Shaping a nanobody against a chromo domain-containing protein

The target is a chromo domain-containing protein from Planctomycetaceae, or possibly one domain of it: MENELAMPAKRKKLASGAKVRLKAGSTIPEVPPVNADQWTGVVIEAKGRGDALQYIVEWDEETEQRMPADFIKACEETGLFYKMACLPHQDVEACE

The starting binder is a nanobody: EVQLVESGGGLVQAGGSLRLSCVASGIDFRISYMAWYRQPPGNERDWVATIFYDRTQYADSVKGRFTVSRDNAKNTLYLQMNSLEPEDTATYYCWDIFDKIWGQGTLVTVSS

The two are predicted to dock like this:
Amino acid sequence: MENELAMPAKRKKLASGAKVRLKAGSTIPEVPPVNADQWTGVVIEAKGRGDALQYIVEWDEETEQRMPADFIKACEETGLFYKMACLPHQDVEACE
Amino acid sequence: EVQLVESGGGLVQAGGSLRLSCVASGIDFRISYMAWYRQPPGNERDWVATIFYDRTQYADSVKGRFTVSRDNAKNTLYLQMNSLEPEDTATYYCWDIFDKIWGQGTLVTVSS
Repeated sequence: MENELAMPAKRKKLASGAKVRLKAGSTIPEVPPVNADQWTGVVIEAKGRGDALQYIVEWDEETEQRMPADFIKACEETGLFYKMACLPHQDVEACE
Repeated sequence: EVQLVESGGGLVQAGGSLRLSCVASGIDFRISYMAWYRQPPGNERDWVATIFYDRTQYADSVKGRFTVSRDNAKNTLYLQMNSLEPEDTATYYCWDIFDKIWGQGTLVTVSS
């Protein structure tokens, strides 16, 4: 009987321009509550190091079109750019 | 470790101008996501302006009168306030959106 426990590789830091997706069940800390499952966007910058690494992400046009109107309005009323988030590196994954 | 310190508040006559400063420490200011809020006496904090890189957004009540800007070399956020009205009387706060840190505030009083 083989012991084929595959260890996940340590994630490499994503570069600016990398396409990413928000993992299921993740939240966006700075905005009003919204269902953000599978939102996709592009890394603009990386912030922090090691376990504290975060990515500043700008959501793509497809994701923007799916945002609820009341979410967009709530962001605008509190001065938030609803197209952006700062996410822990653990909460995003690279995608196509 | 992140600290924000506002300054530049004071008493000014209606129609006057004032520039507020917010000095940040403990962050990479170049990529910071910053806002100004204000709290009029007896009221909640209201959003005033937001800046990220060269992107700015303003509350309708201040649009055309206030300008938010930054000096990355000095780790300083600015709010230039022109054509001040008594309704602009408030304690003004800077806010680091990503780190969720408030400054301690600076009082602006606009007399009629």

The site on the target combines strands carrying I44, E45, K47, I56, E58 and M84, the helix from C75 to T78, and loop residues E30, G79, L80 and F81. Numbering runs sequentially along each chain, with no antibody scheme. All the structures and outcomes here are computed, not measured. Each step edits the reference, meaning the best design so far.

Consider Y33->D in CDR1 together with F52->Y in CDR2. Does the pair raise, lower or preserve predicted binding? It lowers it sharply. Binder Y33 hydrogen-bonds to the backbone of target F81, and both original rings rest against target F81 and M84. The variant has no reliable pose, so its contacts cannot be read. A charge may be unwelcome on this greasy patch, but this step cannot separate the two edits.

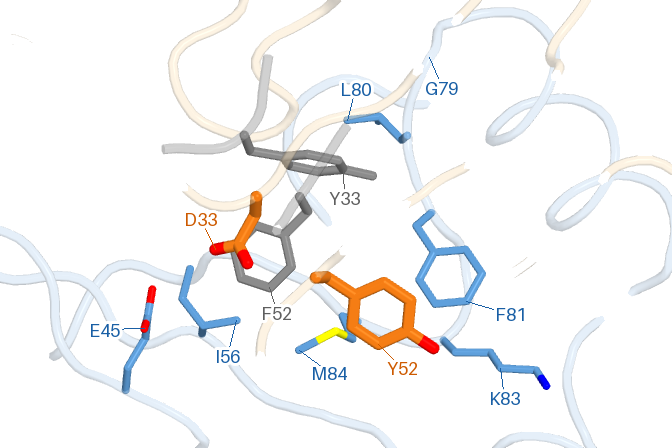
Y33->D and F52->Y near target I56, F81 and M84, with old side chains gray, new ones orange and target residues blue. Each close-up shows one of several predicted models, with close polar atoms joined by dashes; a bond that most other predictions lack is treated as absent in the text.

Would a Q57->K variant, edited in CDR2, be predicted to bind more weakly than the reference, or more strongly? More strongly, the prediction says. The glutamine only leans on target F81. Lysine keeps that contact, adds target G79 and hydrogen-bonds to the backbone of target L80. Its long, flexible chain seems suited to lying along the loop while its tip reaches a backbone oxygen. The reference now carries K57.

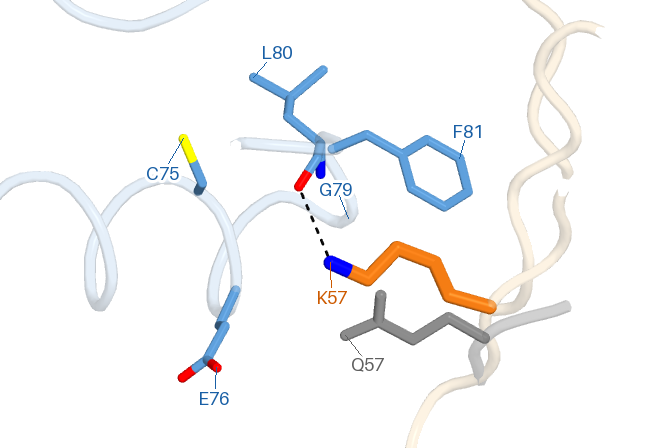
Q57->K beside target E76, G79, L80 and F81.

What would you expect from K57->L combined with F98->D in CDR3? Expect weaker binding. Leucine retains only target F81, giving up G79 and the bond to L80. At binder position 98, a ring lying against target E30 and C86 becomes a carboxylate that pairs with target K47 but sits near the like charge of E30. Either edit could be responsible, and neither is kept.

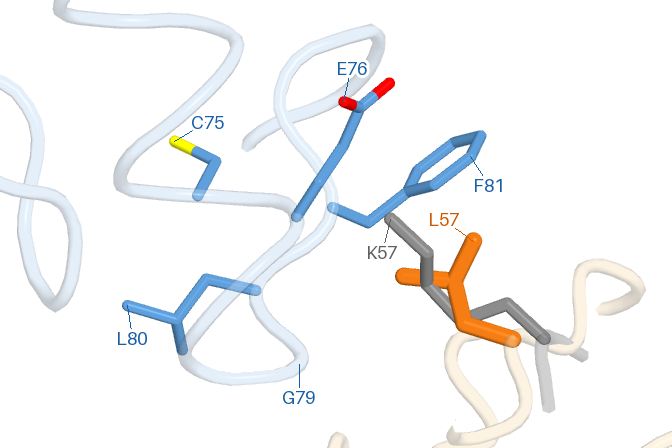
K57->L beside target G79, L80 and F81.

Take F52->Y alone. Does predicted binding rise, fall or hold? It falls. The binder's ring stays on target F81 and M84 and trades A85 for I56, but its new hydroxyl finds no hydrogen bond. Burying a polar group without a partner may be the cost, so the reference keeps F52.

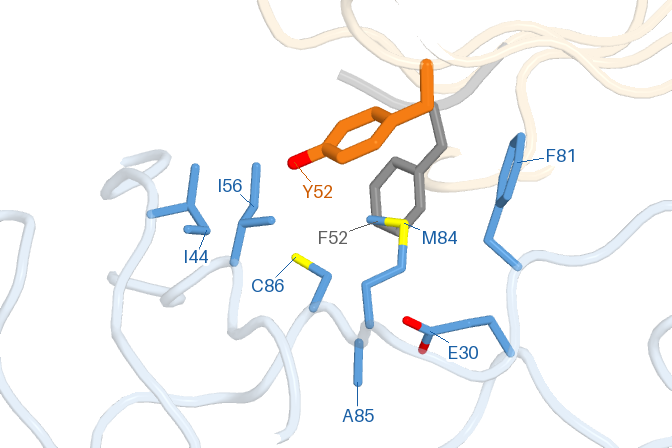
F52->Y among target I56, F81, M84 and A85.

Would an R55->G variant, edited in CDR2, be predicted to bind more weakly or more strongly? Much more weakly, most likely. The arginine forms a salt bridge with target E58 and lies against target F81 and M84, whereas glycine makes no lasting contact. One edit removes both a charge pair and packing surface, which plausibly explains the size of the drop.

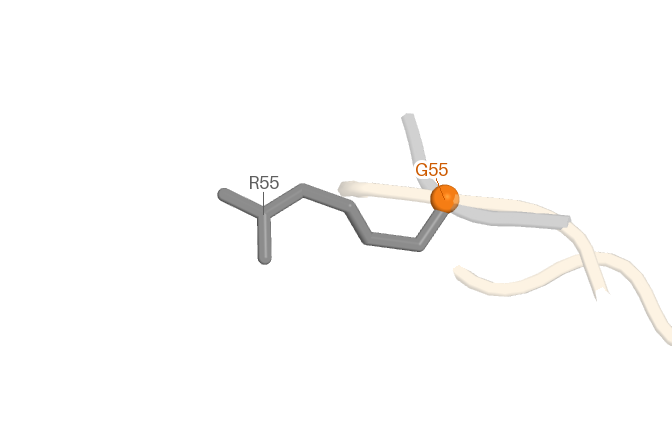
R55->G, with the old binder laid onto the new pose and no target residue near enough to draw.

What should we expect of I97->F in CDR3? Expect roughly unchanged binding. Isoleucine and phenylalanine both rest on target L80, and the larger ring finds no further partner. Either hydrophobic shape apparently serves, and I97 stays.

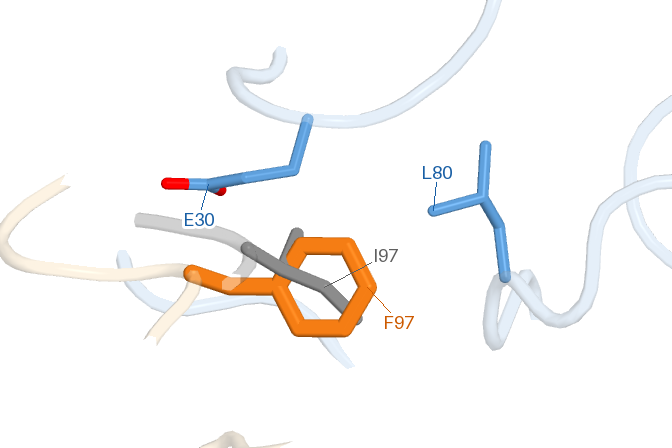
I97->F beside target E30 and L80.

Consider Y53->R in CDR2. Does it raise, lower or preserve computed binding? It is predicted to raise it. The tyrosine lies across target I44, E45 and I56; arginine exchanges that packing for a salt bridge with E45. A positive partner seems to suit this acidic spot better than a ring does. R53 joins K57 in the reference.

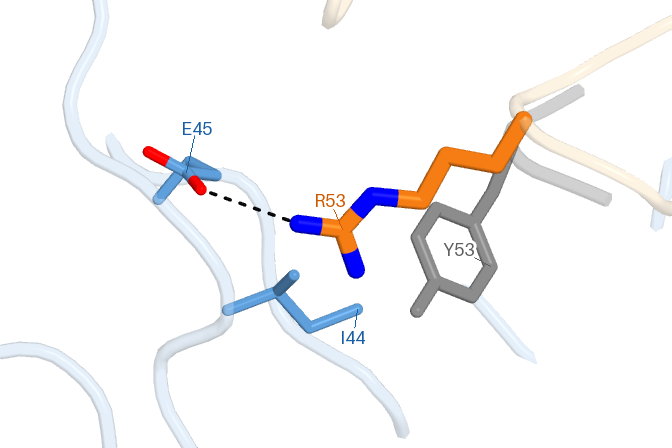
Y53->R beside target I44 and E45, with the old binder laid onto the new pose.

Would I31->R, in CDR1, be predicted to make a weaker binder or a stronger one? Weaker, most likely. The isoleucine touches target E45, K47 and I56. Arginine gains a salt bridge to E45 but loses the other two contacts. With binder R30 and R53 already paired to that glutamate, another positive charge may add too little to repay the lost packing.

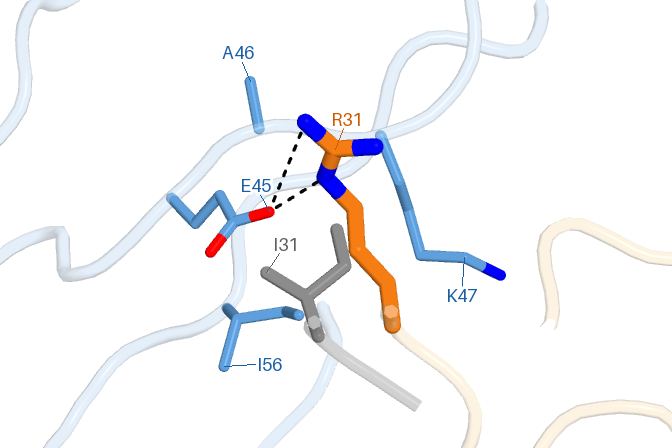
I31->R beside target E45, K47 and I56.

What would you expect if F52->R were applied? Expect about the same binding. Arginine preserves the ring's contacts with target I56, F81 and M84 and forms a salt bridge with target E45, while binder R30 loses its own bridge there. One charge pair seems simply to replace another, and the reference stands.

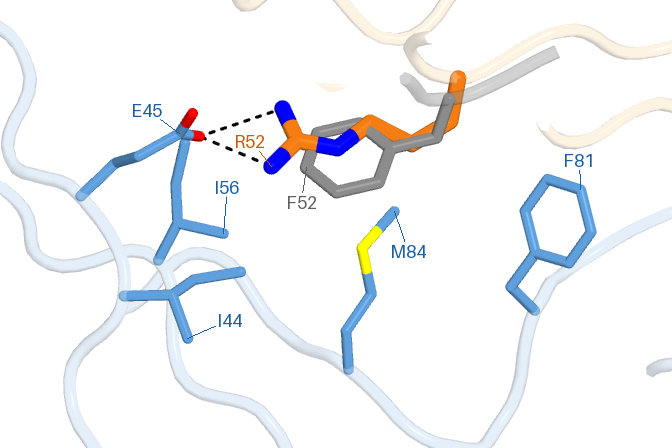
F52->R among target E45, I56, F81 and M84.

Now take I97->R. Is predicted binding raised, lowered or preserved? It is lowered greatly. In the current reference the isoleucine touches target E30 and L80. Arginine makes a salt bridge with E30 and a hydrogen bond to the backbone of target M84, but leaves L80, and binder K57 loses its bond to the L80 backbone. Since phenylalanine was tolerated, hydrophobic cover for L80 probably matters more than the new polar contacts.

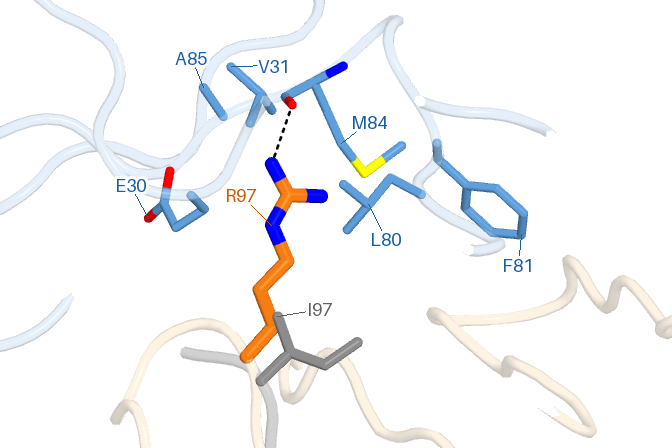
I97->R among target E30, L80 and M84.

Would a Y33->R variant be predicted to bind more weakly or more strongly? Far more weakly, by prediction. The tyrosine packs against target F81 and M84 and bonds to the F81 backbone; with arginine, no dependable pose emerges. Both charged replacements at this position have now come with the same collapse, suggesting that the patch needs the aromatic ring, its hydroxyl, or both.

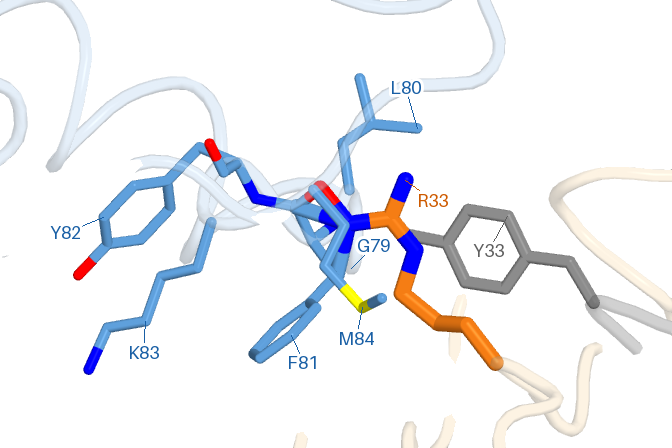
Y33->R near target L80, F81 and M84.

What would you expect from F29->D in CDR1 together with F52->Y? Expect stronger binding. Binder F29 has no consistent target contact, and the aspartate only grazes target K47. Y52 keeps target I56, F81 and M84, adds I44 and E45, and hydrogen-bonds to E45. Binder S32 also bonds to E45, and binder R30 gains a backbone hydrogen bond with K47, although binder I31 loses packing.

Why does this differ from F52->Y alone? The hydroxyl now has a partner, perhaps because D29 or the previously adopted R53 changes how the loops settle. Neither edit is tested alone in this background, so the credit stays with the pair, and both enter the reference.

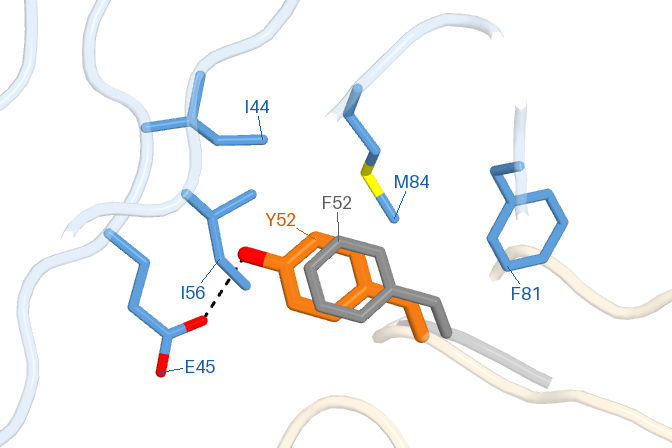
F52->Y among target I44, E45, I56, F81 and M84.

Consider K57->V. Does it raise, lower or preserve modelled binding? It lowers predicted binding steeply. By now the lysine has a salt bridge to target E76 as well as its contacts with G79, L80 and F81. Valine, short and uncharged, hardly reaches F81. The pose shifts, and binder R30, S32 and Y33 each lose a hydrogen bond, so the lysine may help position the whole nanobody.

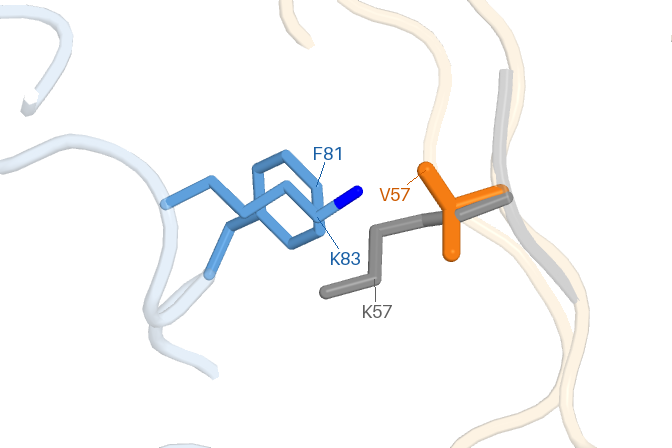
K57->V near target F81 and K83, with the old binder laid onto the new pose.

Would a T50->H variant, edited in CDR2, be predicted to bind more weakly or more strongly? Much more weakly, in all likelihood. Threonine hydrogen-bonds to the backbone of target G79 and tucks against target F81. Histidine still touches F81 but bonds to target E58 instead, and the nanobody adopts a different pose. The ring is probably too bulky for the space beside the loop.

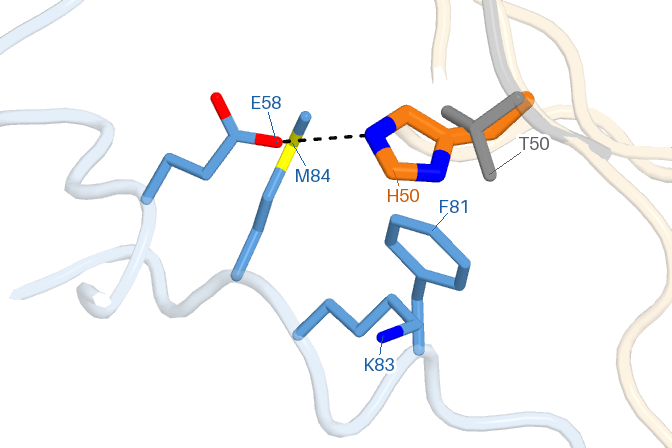
T50->H near target E58, F81 and M84, with the old binder laid onto the new pose.

What should we expect of K57->F? Expect far weaker binding. Phenylalanine can supply neither the salt bridge to target E76 nor the side-chain hydrogen bond to the target L80 backbone, and no trustworthy pose is found. Taken with the valine result, this suggests that hydrophobic bulk cannot replace lysine's reach and charged tip.

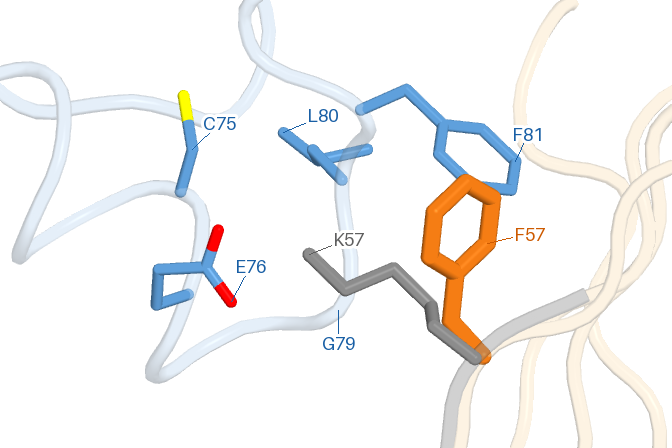
K57->F near target E76, G79, L80 and F81, with the variant laid onto the reference's pose.

Take D28->H in CDR1. Does predicted binding rise, fall or hold? It holds, roughly. The aspartate only brushes target K47, and histidine makes no persistent contact. Little seems to be at stake at this edge of the interface, and D28 stays.

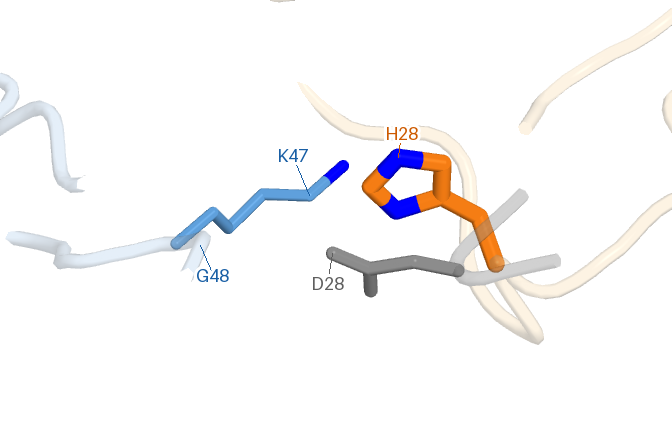
D28->H near target K47 and G48.

The best design overall carries F29->D, F52->Y, Y53->R and Q57->K. It has a confidently modelled interface and is predicted to bind far better than the start: EVQLVESGGGLVQAGGSLRLSCVASGIDDRISYMAWYRQPPGNERDWVATIYRDRTKYADSVKGRFTVSRDNAKNTLYLQMNSLEPEDTATYYCWDIFDKIWGQGTLVTVSS

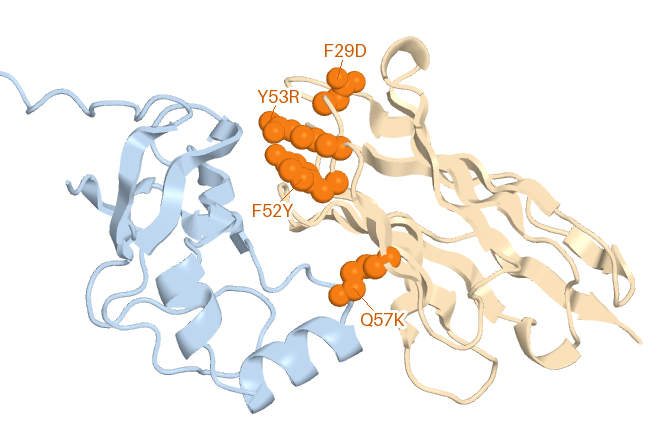
The whole final complex, with the target pale blue, the binder pale orange and the side chains that differ from the start as orange spheres.

So what does this target want? On the hydrophobic patch of target I56, F81 and M84, the predictions favor tyrosine at binder position 33 and a large side chain at 52, where tyrosine comes out ahead only in the company of D29 and R53, with its hydroxyl paired. Around the patch they favor long, positive binder side chains: R30 and R53 for target E45, R55 for E58, and K57 for E76 and the L80 backbone.

They also favor a small hydrogen-bonding residue such as threonine at binder position 50, facing target G79, and hydrophobic residues at 31 and 97, the latter covering target L80. Binder F98, lying across target K47, I56 and C86, is retained but never tested alone. Binder Y37 and W47 at target T78, and D99 at target K47, contribute contacts but go untested.

The predictions argue against charge at binder position 33, bulk at 50, stripping the side chain from 55 and hydrophobic replacements at 57. They also warn against giving up packing at 31 or 97 for a salt bridge.